Q: The target is a ChrR-like cupin domain-containing protein from Cystobacterineae, with this sequence: MSGLTMMMDGLVHTADLEWKPLGPGTAYRLLRVSAETGVWSAILKMDKGAVFAPHKHLGPAEIFILSGSTQDRHGTTRAGDYEFEPLGAEHPATTALEESLIHFTAHGPIAFHDEKGRIAMLLDSEFFLKTQEKAPEYSLKKAA

The starting minibinder has this sequence: MTRKERLAARLREEIRRYFGGRNPQAARQFELLLEYVGRSDFPADYFERLFRRVRNTRLFRSRDPESARRIFALIDRLR

Structure prediction before any mutation:
């Protein structure tokens, strides 16, 4: 059933998804990924003190804080807050002040940089598509 | 200007020509990616893979195959 990561419409019971690691103190539950557009959406979990490393948005992104709180250059964001990252936005680190759950939608790659400005990771649809090939199929048959 | 800088400038111009009037967001996205092309820490074929994906979407498929061929040729020379 390769190639079934594309969703037209559908319900995702996020509590049924397993947490997959993303980085130190961070994990994700993938909600959808589009091979056609490169858009992906996930729930990100950050442990208290976890850091979302400095990065550049190579496509716009939207962030909604479901629970917890984070701190970045805009100040403190809390449950119910929304943040938009325009194309080309560069951010220093984002730190979770407490365990946090964040809905994240990206319309392109996110380039993470190390302390010397080198690319440590490109987080994009290809990353998530490869991960979906190893996970149980998210059934398109149930959505039809 | 170095050879890579000259090729990157030509690629930037071709990207603007290919997307600029029809998809300025894609043009800007690829212009930002050009800051990474040729760096040893950037996957050598990443720009090409992303260009193929965006080009092949039904919303952005170009009718200018010569412009696309010039873009692929420049990508190859920059790799």
């Amino acid at each position: 059933m390769s190639g079934l990561t594309m969703m037209m419409d559908g319900l995702v019971h996020t509590a049924d998804l397993e947490w997959k690691p993303l980085g130190p103190g961070t994990a994700y539950r993938l909600l959808r990924v589009s091979a056609e557009t490169g858009v992906w959406s996930a729930i990100l979990k950050m442990d208290k003190g976890a850091v979302f490393a400095p990065h550049k948005h190579l496509g716009p992104a939207e962030i909604f804080i479901l629970s917890g709180s984070t701190q970045d250059r805009h100040g403190t964001t809390r449950a119910g807050d929304y943040e938009f990252e325009p194309l080309g936005a560069e951010h220093p680190a984002t730190t979770a002040l407490e365990e946090s759950l964040i809905h994240f939608t990206a319309h392109g790659p996110i380039a993470f940089h190390d302390e010397k400005g080198r690319i440590a990771m490109l987080l994009d649809s290809e990353f998530f598509l490869k991960t979906q090939e190893k996970a149980p199929e998210y059934s398109l048959k149930k959505a039809a | 200007m170095t050879r890579k800088e000259r090729l990157a400038a030509r690629l930037r111009e071709e990207i603007r020509r290919y997307f600029g009037g029809r998809n300025p967001q894609a043009a800007r996205q690829f212009e930002l990616l050009l800051e990474y092309v040729g760096r040893s820490d950037f996957p050598a074929d990443y720009f090409e893979r992303l260009f193929r994906r965006v080009r092949n979407t039904r919303l952005f498929r170009s009718r200018d195959p010569e412009s696309a061929r010039r873009i692929f040729a420049l990508i190859d020379r920059l790799r």

A: All the structures and binding outcomes discussed here are computed predictions, not measurements.

Q: What does the binder mutation S40T do?

A: S40 sits in a binder loop and has no steady contact with the target. The mutation is predicted to be neutral. The threonine packs against target R118, perhaps through its added methyl group. Other contacts come and go: binder L32 reaches target G88, for example, while binder Y36 loses target L58. These changes may cancel out, and the starting design remains the baseline.

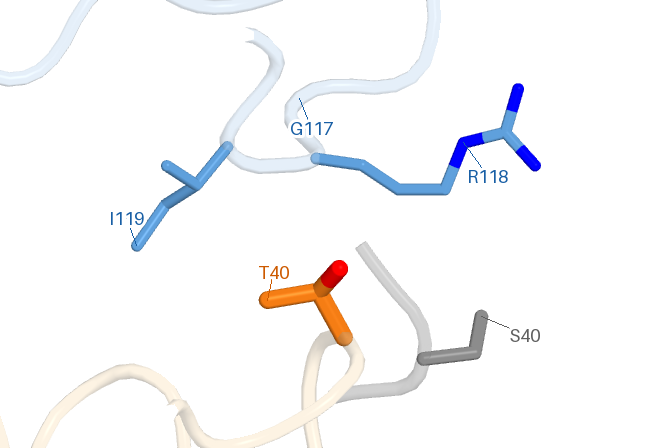
Binder mutation S40T is shown with the old side chain in gray, the new one in orange, and target G117, R118 and I119 in blue. Here and below, any dashes link polar atoms that lie close in one sampled model; only those that persist from model to model count as bonds in the text.

Q: What about S67A?

A: S67 lies in the binder's fourth helix, off the interface. Predicted affinity is about the same. Alanine generally suits a helix, but it makes no lasting contact with the target either, and the mutation is not kept.

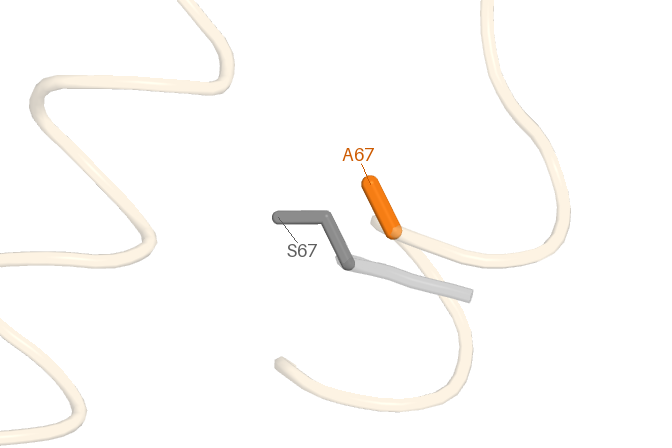
The binder's S67A site is shown, with no target residue near enough to draw.

Q: How does F42I fare?

A: F42, in the loop between the binder's second and third helices, rests against target I119 and L122. Predicted affinity is higher with isoleucine, and this variant becomes the baseline. I42 touches only I119, but nearby binder S40 now packs against that same residue and hydrogen bonds to its backbone. Binder D41 loses its own bond to that backbone, and some packing on target L122 and P109 goes too. The smaller, branched side chain may let the loop settle more comfortably around I119.

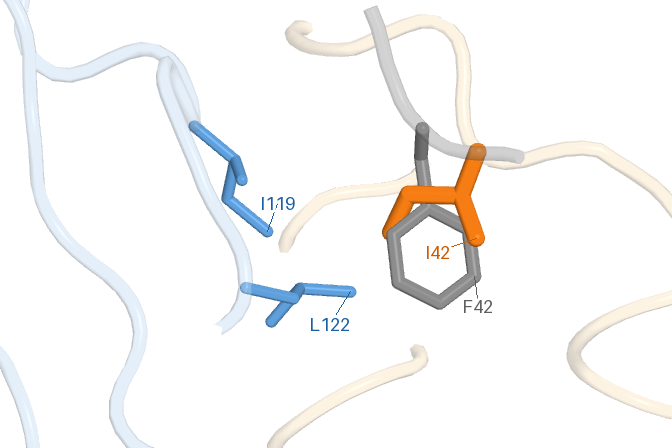
Binder mutation F42I is shown beside target I119 and L122.

Q: What happens with Q29H and R49K together?

A: Q29, in the second helix, hydrogen bonds to the backbone of target L58. R49, in the third, packs against target E126 and forms a salt bridge with it. The pair is predicted to be strongly deleterious and is dropped. The variant has no reliable placement on the target, so its contacts cannot be read. Histidine may miss the backbone bond, and lysine keeps the charge but lacks arginine's broad hydrogen-bonding group. Either mutation, or both, could be responsible.

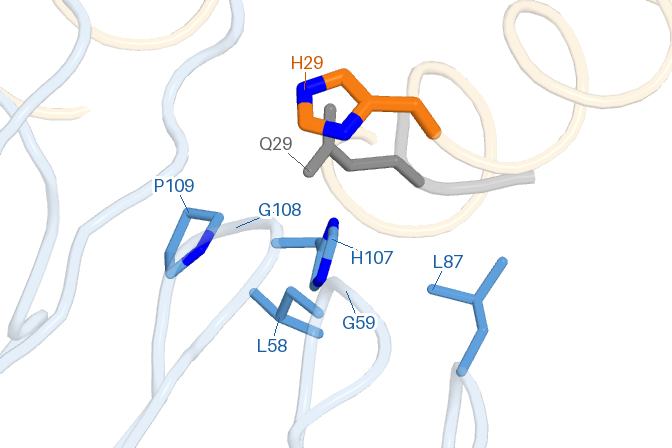
Binder mutation Q29H is shown among target L58, G59, L87, H107, G108 and P109.

Q: And A73S?

A: A73 belongs to the fourth helix and does not engage the target. The mutation is expected to make little difference. Serine finds no target partner for its hydroxyl group, and the baseline stays as it is.

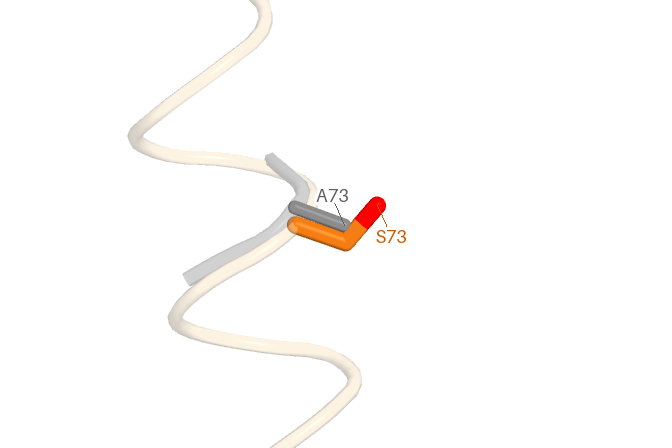
The view centers on binder mutation A73S, with no target residue in range.

Q: What does Y36K do?

A: Y36, in the second helix, hydrogen bonds to target H113 and packs against both H113 and I119. With lysine, predicted affinity is far lower, so tyrosine stays. No dependable bound arrangement emerges. Tyrosine offers a flat packing surface and a precisely placed hydroxyl, which a flexible, charged chain probably cannot replace. The positive charge may also be unwelcome near target K56.

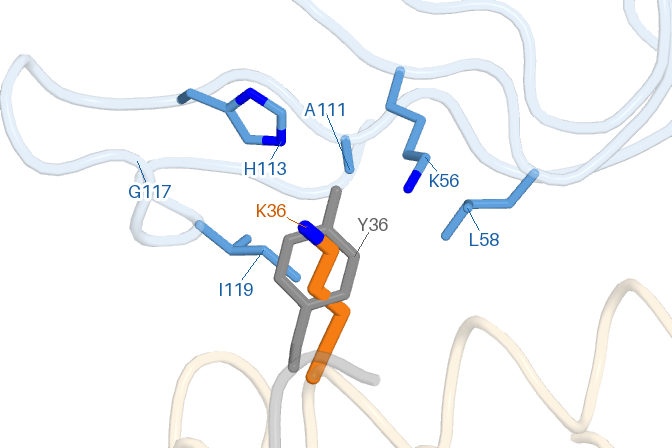
Binder mutation Y36K is shown with target K56, L58, A111, H113, G117 and I119.

Q: How about L78I?

A: L78 is near the end of the fourth helix and has no stable target contact. The mutation is expected to hurt and is not kept. I78 also stays off the target. Elsewhere, binder R39 comes close to the like charge of target K56, binder R53 loses target G38, and binder S40 gains packing on target R118. Branching near the backbone might disturb how the helices fit together, but any link to those changes is indirect.

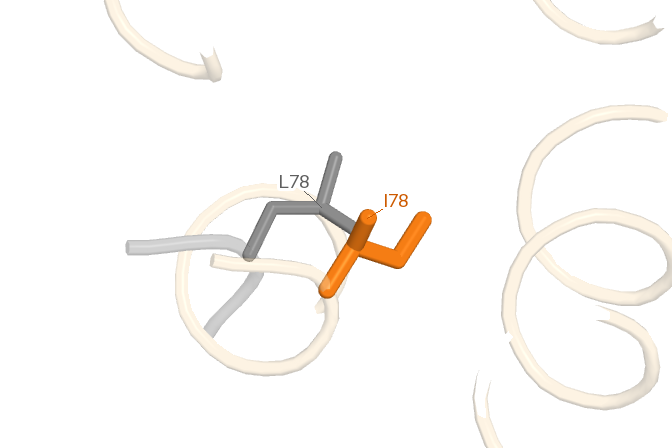
Binder mutation L78I is shown, with no target residue close enough to include.

Q: What comes of combining F51L and R69E?

A: F51 is in the third helix and R69 in the fourth, and neither touches the target consistently. The combination is predicted to be beneficial, and both mutations join F42I in the baseline. The new side chains make no steady target contact either, but the binder shifts position. Its Q29 gains packing on target L87 and a hydrogen bond to the backbone of target H107, and its L33 meets target L58. Contacts with target P60 and G88 are lost, as is the salt bridge from binder E35 to target K56. A change within the binder may seat it better, though the effects of the two mutations cannot be separated.

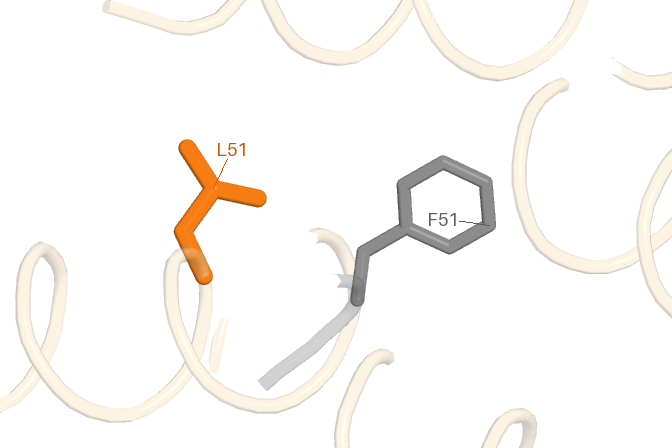
The binder's F51L site is shown, without any target residue in drawing range.

Q: What is the effect of Y46F?

A: In the baseline, Y46 of the third helix lies against target I119, M121 and L122. Removing its hydroxyl is expected to hurt greatly, and the variant is set aside. Its position on the target becomes uncertain. The baseline contacts do not explain this, since phenylalanine keeps the ring. Y46 does hydrogen bond to target D124 in the starting design, so a polar role is possible, but that bond is not seen in the current baseline.

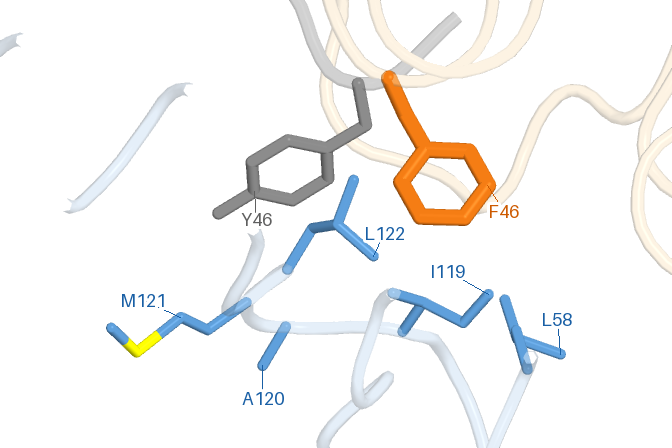
Binder mutation Y46F is shown with target L58, I119, A120, M121 and L122.

Q: And P43V with L50V?

A: P43, in the loop before the third helix, only grazes target I119. L50, within that helix, packs against target P109 and L122. Predicted affinity is much lower, and neither mutation is kept. The binder has no convincing placement. Valine may be too short to reach leucine's hydrophobic partners, and losing proline may loosen the loop, but this variant cannot tell those explanations apart.

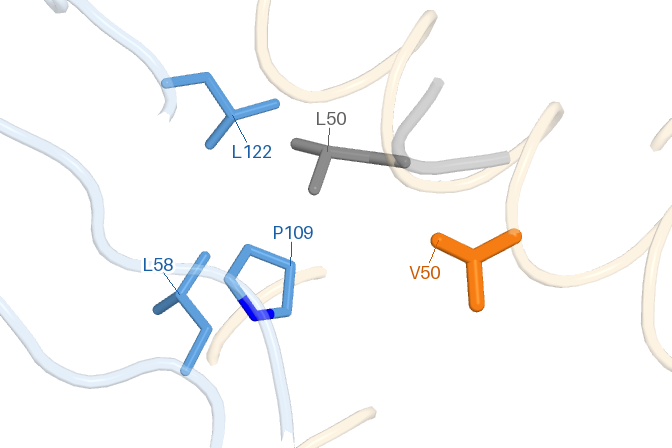
Binder mutation L50V is shown near target L58, P109 and L122.

Q: What does S62V do?

A: S62 is in a binder loop and has no regular partner on the target. The change is predicted to be neutral. Valine's added hydrophobic surface finds nothing on the target to pack against, and the baseline keeps serine.

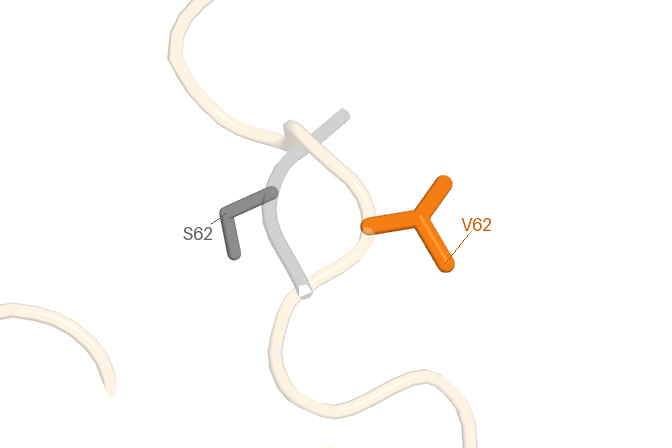
The close-up shows binder mutation S62V, with no target residue near enough to appear.

Q: What about P43Y?

A: P43 has just that light touch on target I119. Tyrosine here is predicted to be strongly deleterious, so proline stays. No clear binding position emerges. Both variants that replace this proline fare badly, and this one does so without a second mutation. That suggests its constrained backbone helps shape the loop, although tyrosine's bulk could also be a problem.

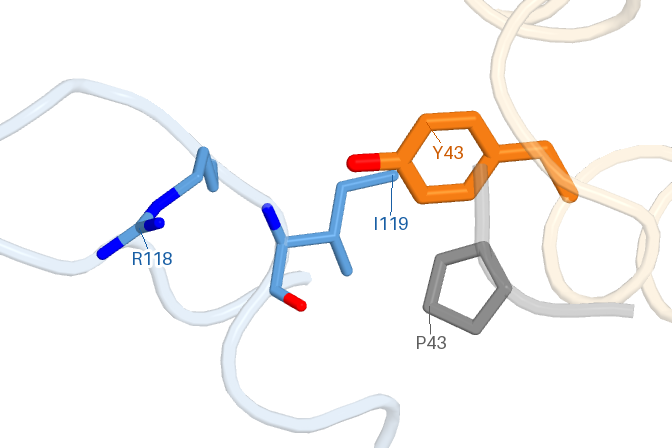
Binder mutation P43Y is shown next to target R118 and I119.

Q: How does R28K compare with the baseline?

A: R28, in the second helix, leans on target L87. Predicted affinity is essentially unchanged. Lysine makes the same contact, probably because either side chain can offer a stretch of hydrocarbon to leucine. The baseline retains arginine.

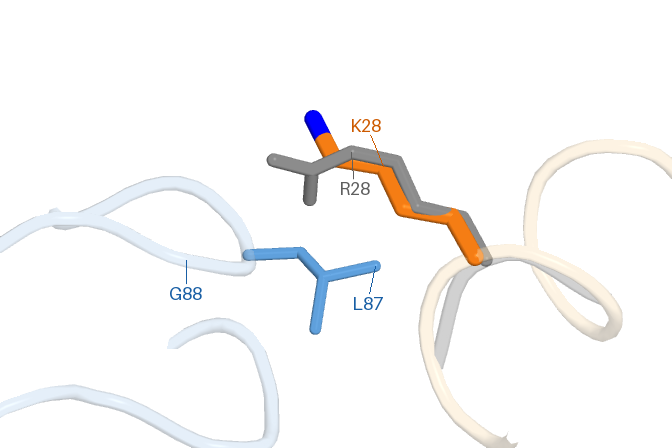
Binder mutation R28K is shown with target L87 and G88.

Q: And L33I?

A: L33, also in the second helix, packs against target L58 and P109. This mutation is expected to help, and it is carried into the baseline. I33 keeps the contact with L58 but not the one with P109. Its shape may fit better beside L58, though the contacts alone do not account for the gain.

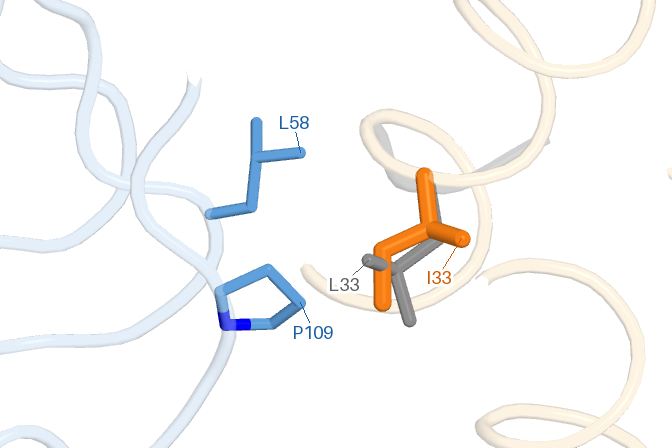
Binder mutation L33I is shown beside target L58 and P109.

Q: What happens when I42Y is paired with R49L?

A: I42 rests on target I119. In this baseline, R49 hydrogen bonds to the backbone of target L122, packs against L122 and E126, and forms a salt bridge with target D124. Predicted affinity is far lower for the pair, which is discarded. There is no trustworthy arrangement to inspect. Leucine cannot make arginine's polar interactions, and tyrosine restores an aromatic ring where isoleucine is already favored over phenylalanine. Both are plausible causes, and neither is isolated.

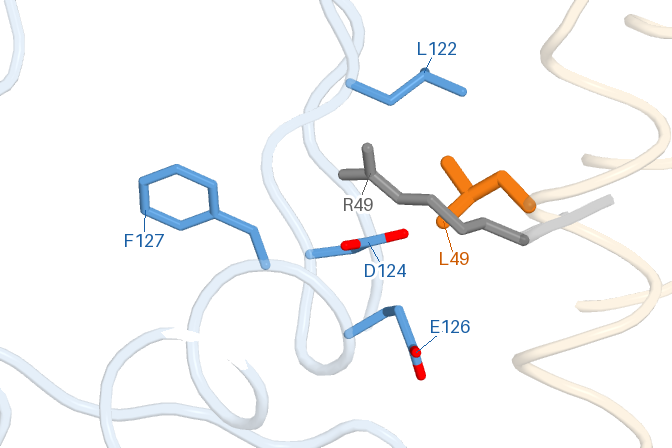
Binder mutation R49L is shown with target L122, D124, E126 and F127.

Q: What does D41A do?

A: D41, in the loop between the second and third helices, only brushes target R118. Alanine is expected to hurt substantially, and the baseline stands. A41 packs against target I119, and the binder shifts. It gains some contacts, including a hydrogen bond from its Y46 to target D124 and a salt bridge from its R49 to target E126. However, binder R28 leaves target L87, and binder Y36 loses target K56 and A111. Aspartate may support a loop shape that keeps the second helix seated, which the added contacts apparently do not make up for.

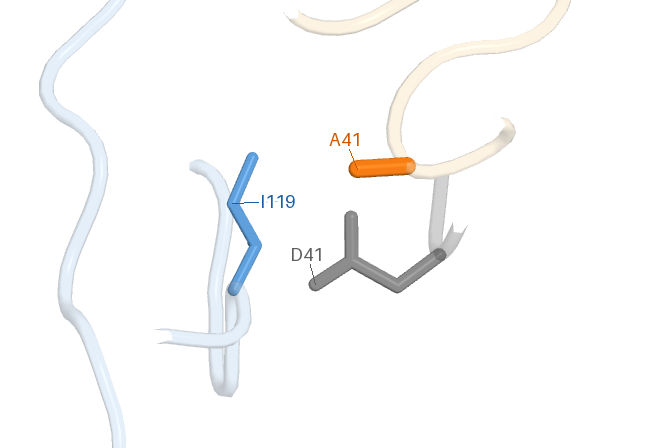
Binder mutation D41A is shown beside target I119.

Q: Which design comes out best overall?

A: The best carries L33I, F42I, F51L and R69E. Its predicted affinity is far higher than that of the starting design, and its interface is modelled with confidence. Its sequence is: MTRKERLAARLREEIRRYFGGRNPQAARQFELILEYVGRSDIPADYFERLLRRVRNTRLFRSRDPESAERIFALIDRLR

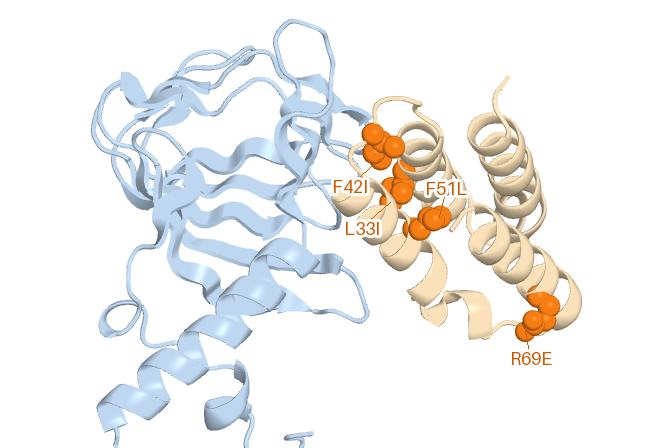
The whole final complex is shown with the target in pale blue, the binder in pale orange, and side chains that differ from the start as orange spheres.

Q: What does this target want from a binder?

A: The predictions favor hydrophobic packing on target L58, L87, P109, I119 and L122, bordered by hydrogen bonds and salt bridges. On the binder's second helix, that means glutamine at 29 to reach the backbone of target L58 and H107, leucine at 32 against L87, and isoleucine at 33 against L58. Tyrosine at 36 both packs and hydrogen bonds to target H113, while position 28 accepts arginine or lysine.

In the following binder loop, R39 bonds to the backbone of target G117, and isoleucine is preferred to phenylalanine at 42, against target I119. Binder D41 and P43 are favored despite their slight contacts, possibly because they shape the loop.

On the third helix, the predictions favor tyrosine at 46 and, less certainly, leucine at 50, both against target L122. Binder arginines 49, 52 and 58 pair with the acidic target residues D124, E126 and E36, respectively, and binder R53 bonds to the backbone of target A35 and E36. None of these arginines is tested alone.

The changes to avoid are lysine at 36, alanine at 41, tyrosine at 43, phenylalanine at 46 and isoleucine at 78, along with the pairs Q29H with R49K, P43V with L50V, and I42Y with R49L. The substitutions at binder positions 40, 62, 67 and 73 are predicted to be neutral, but other positions off the interface can move predicted affinity in either direction.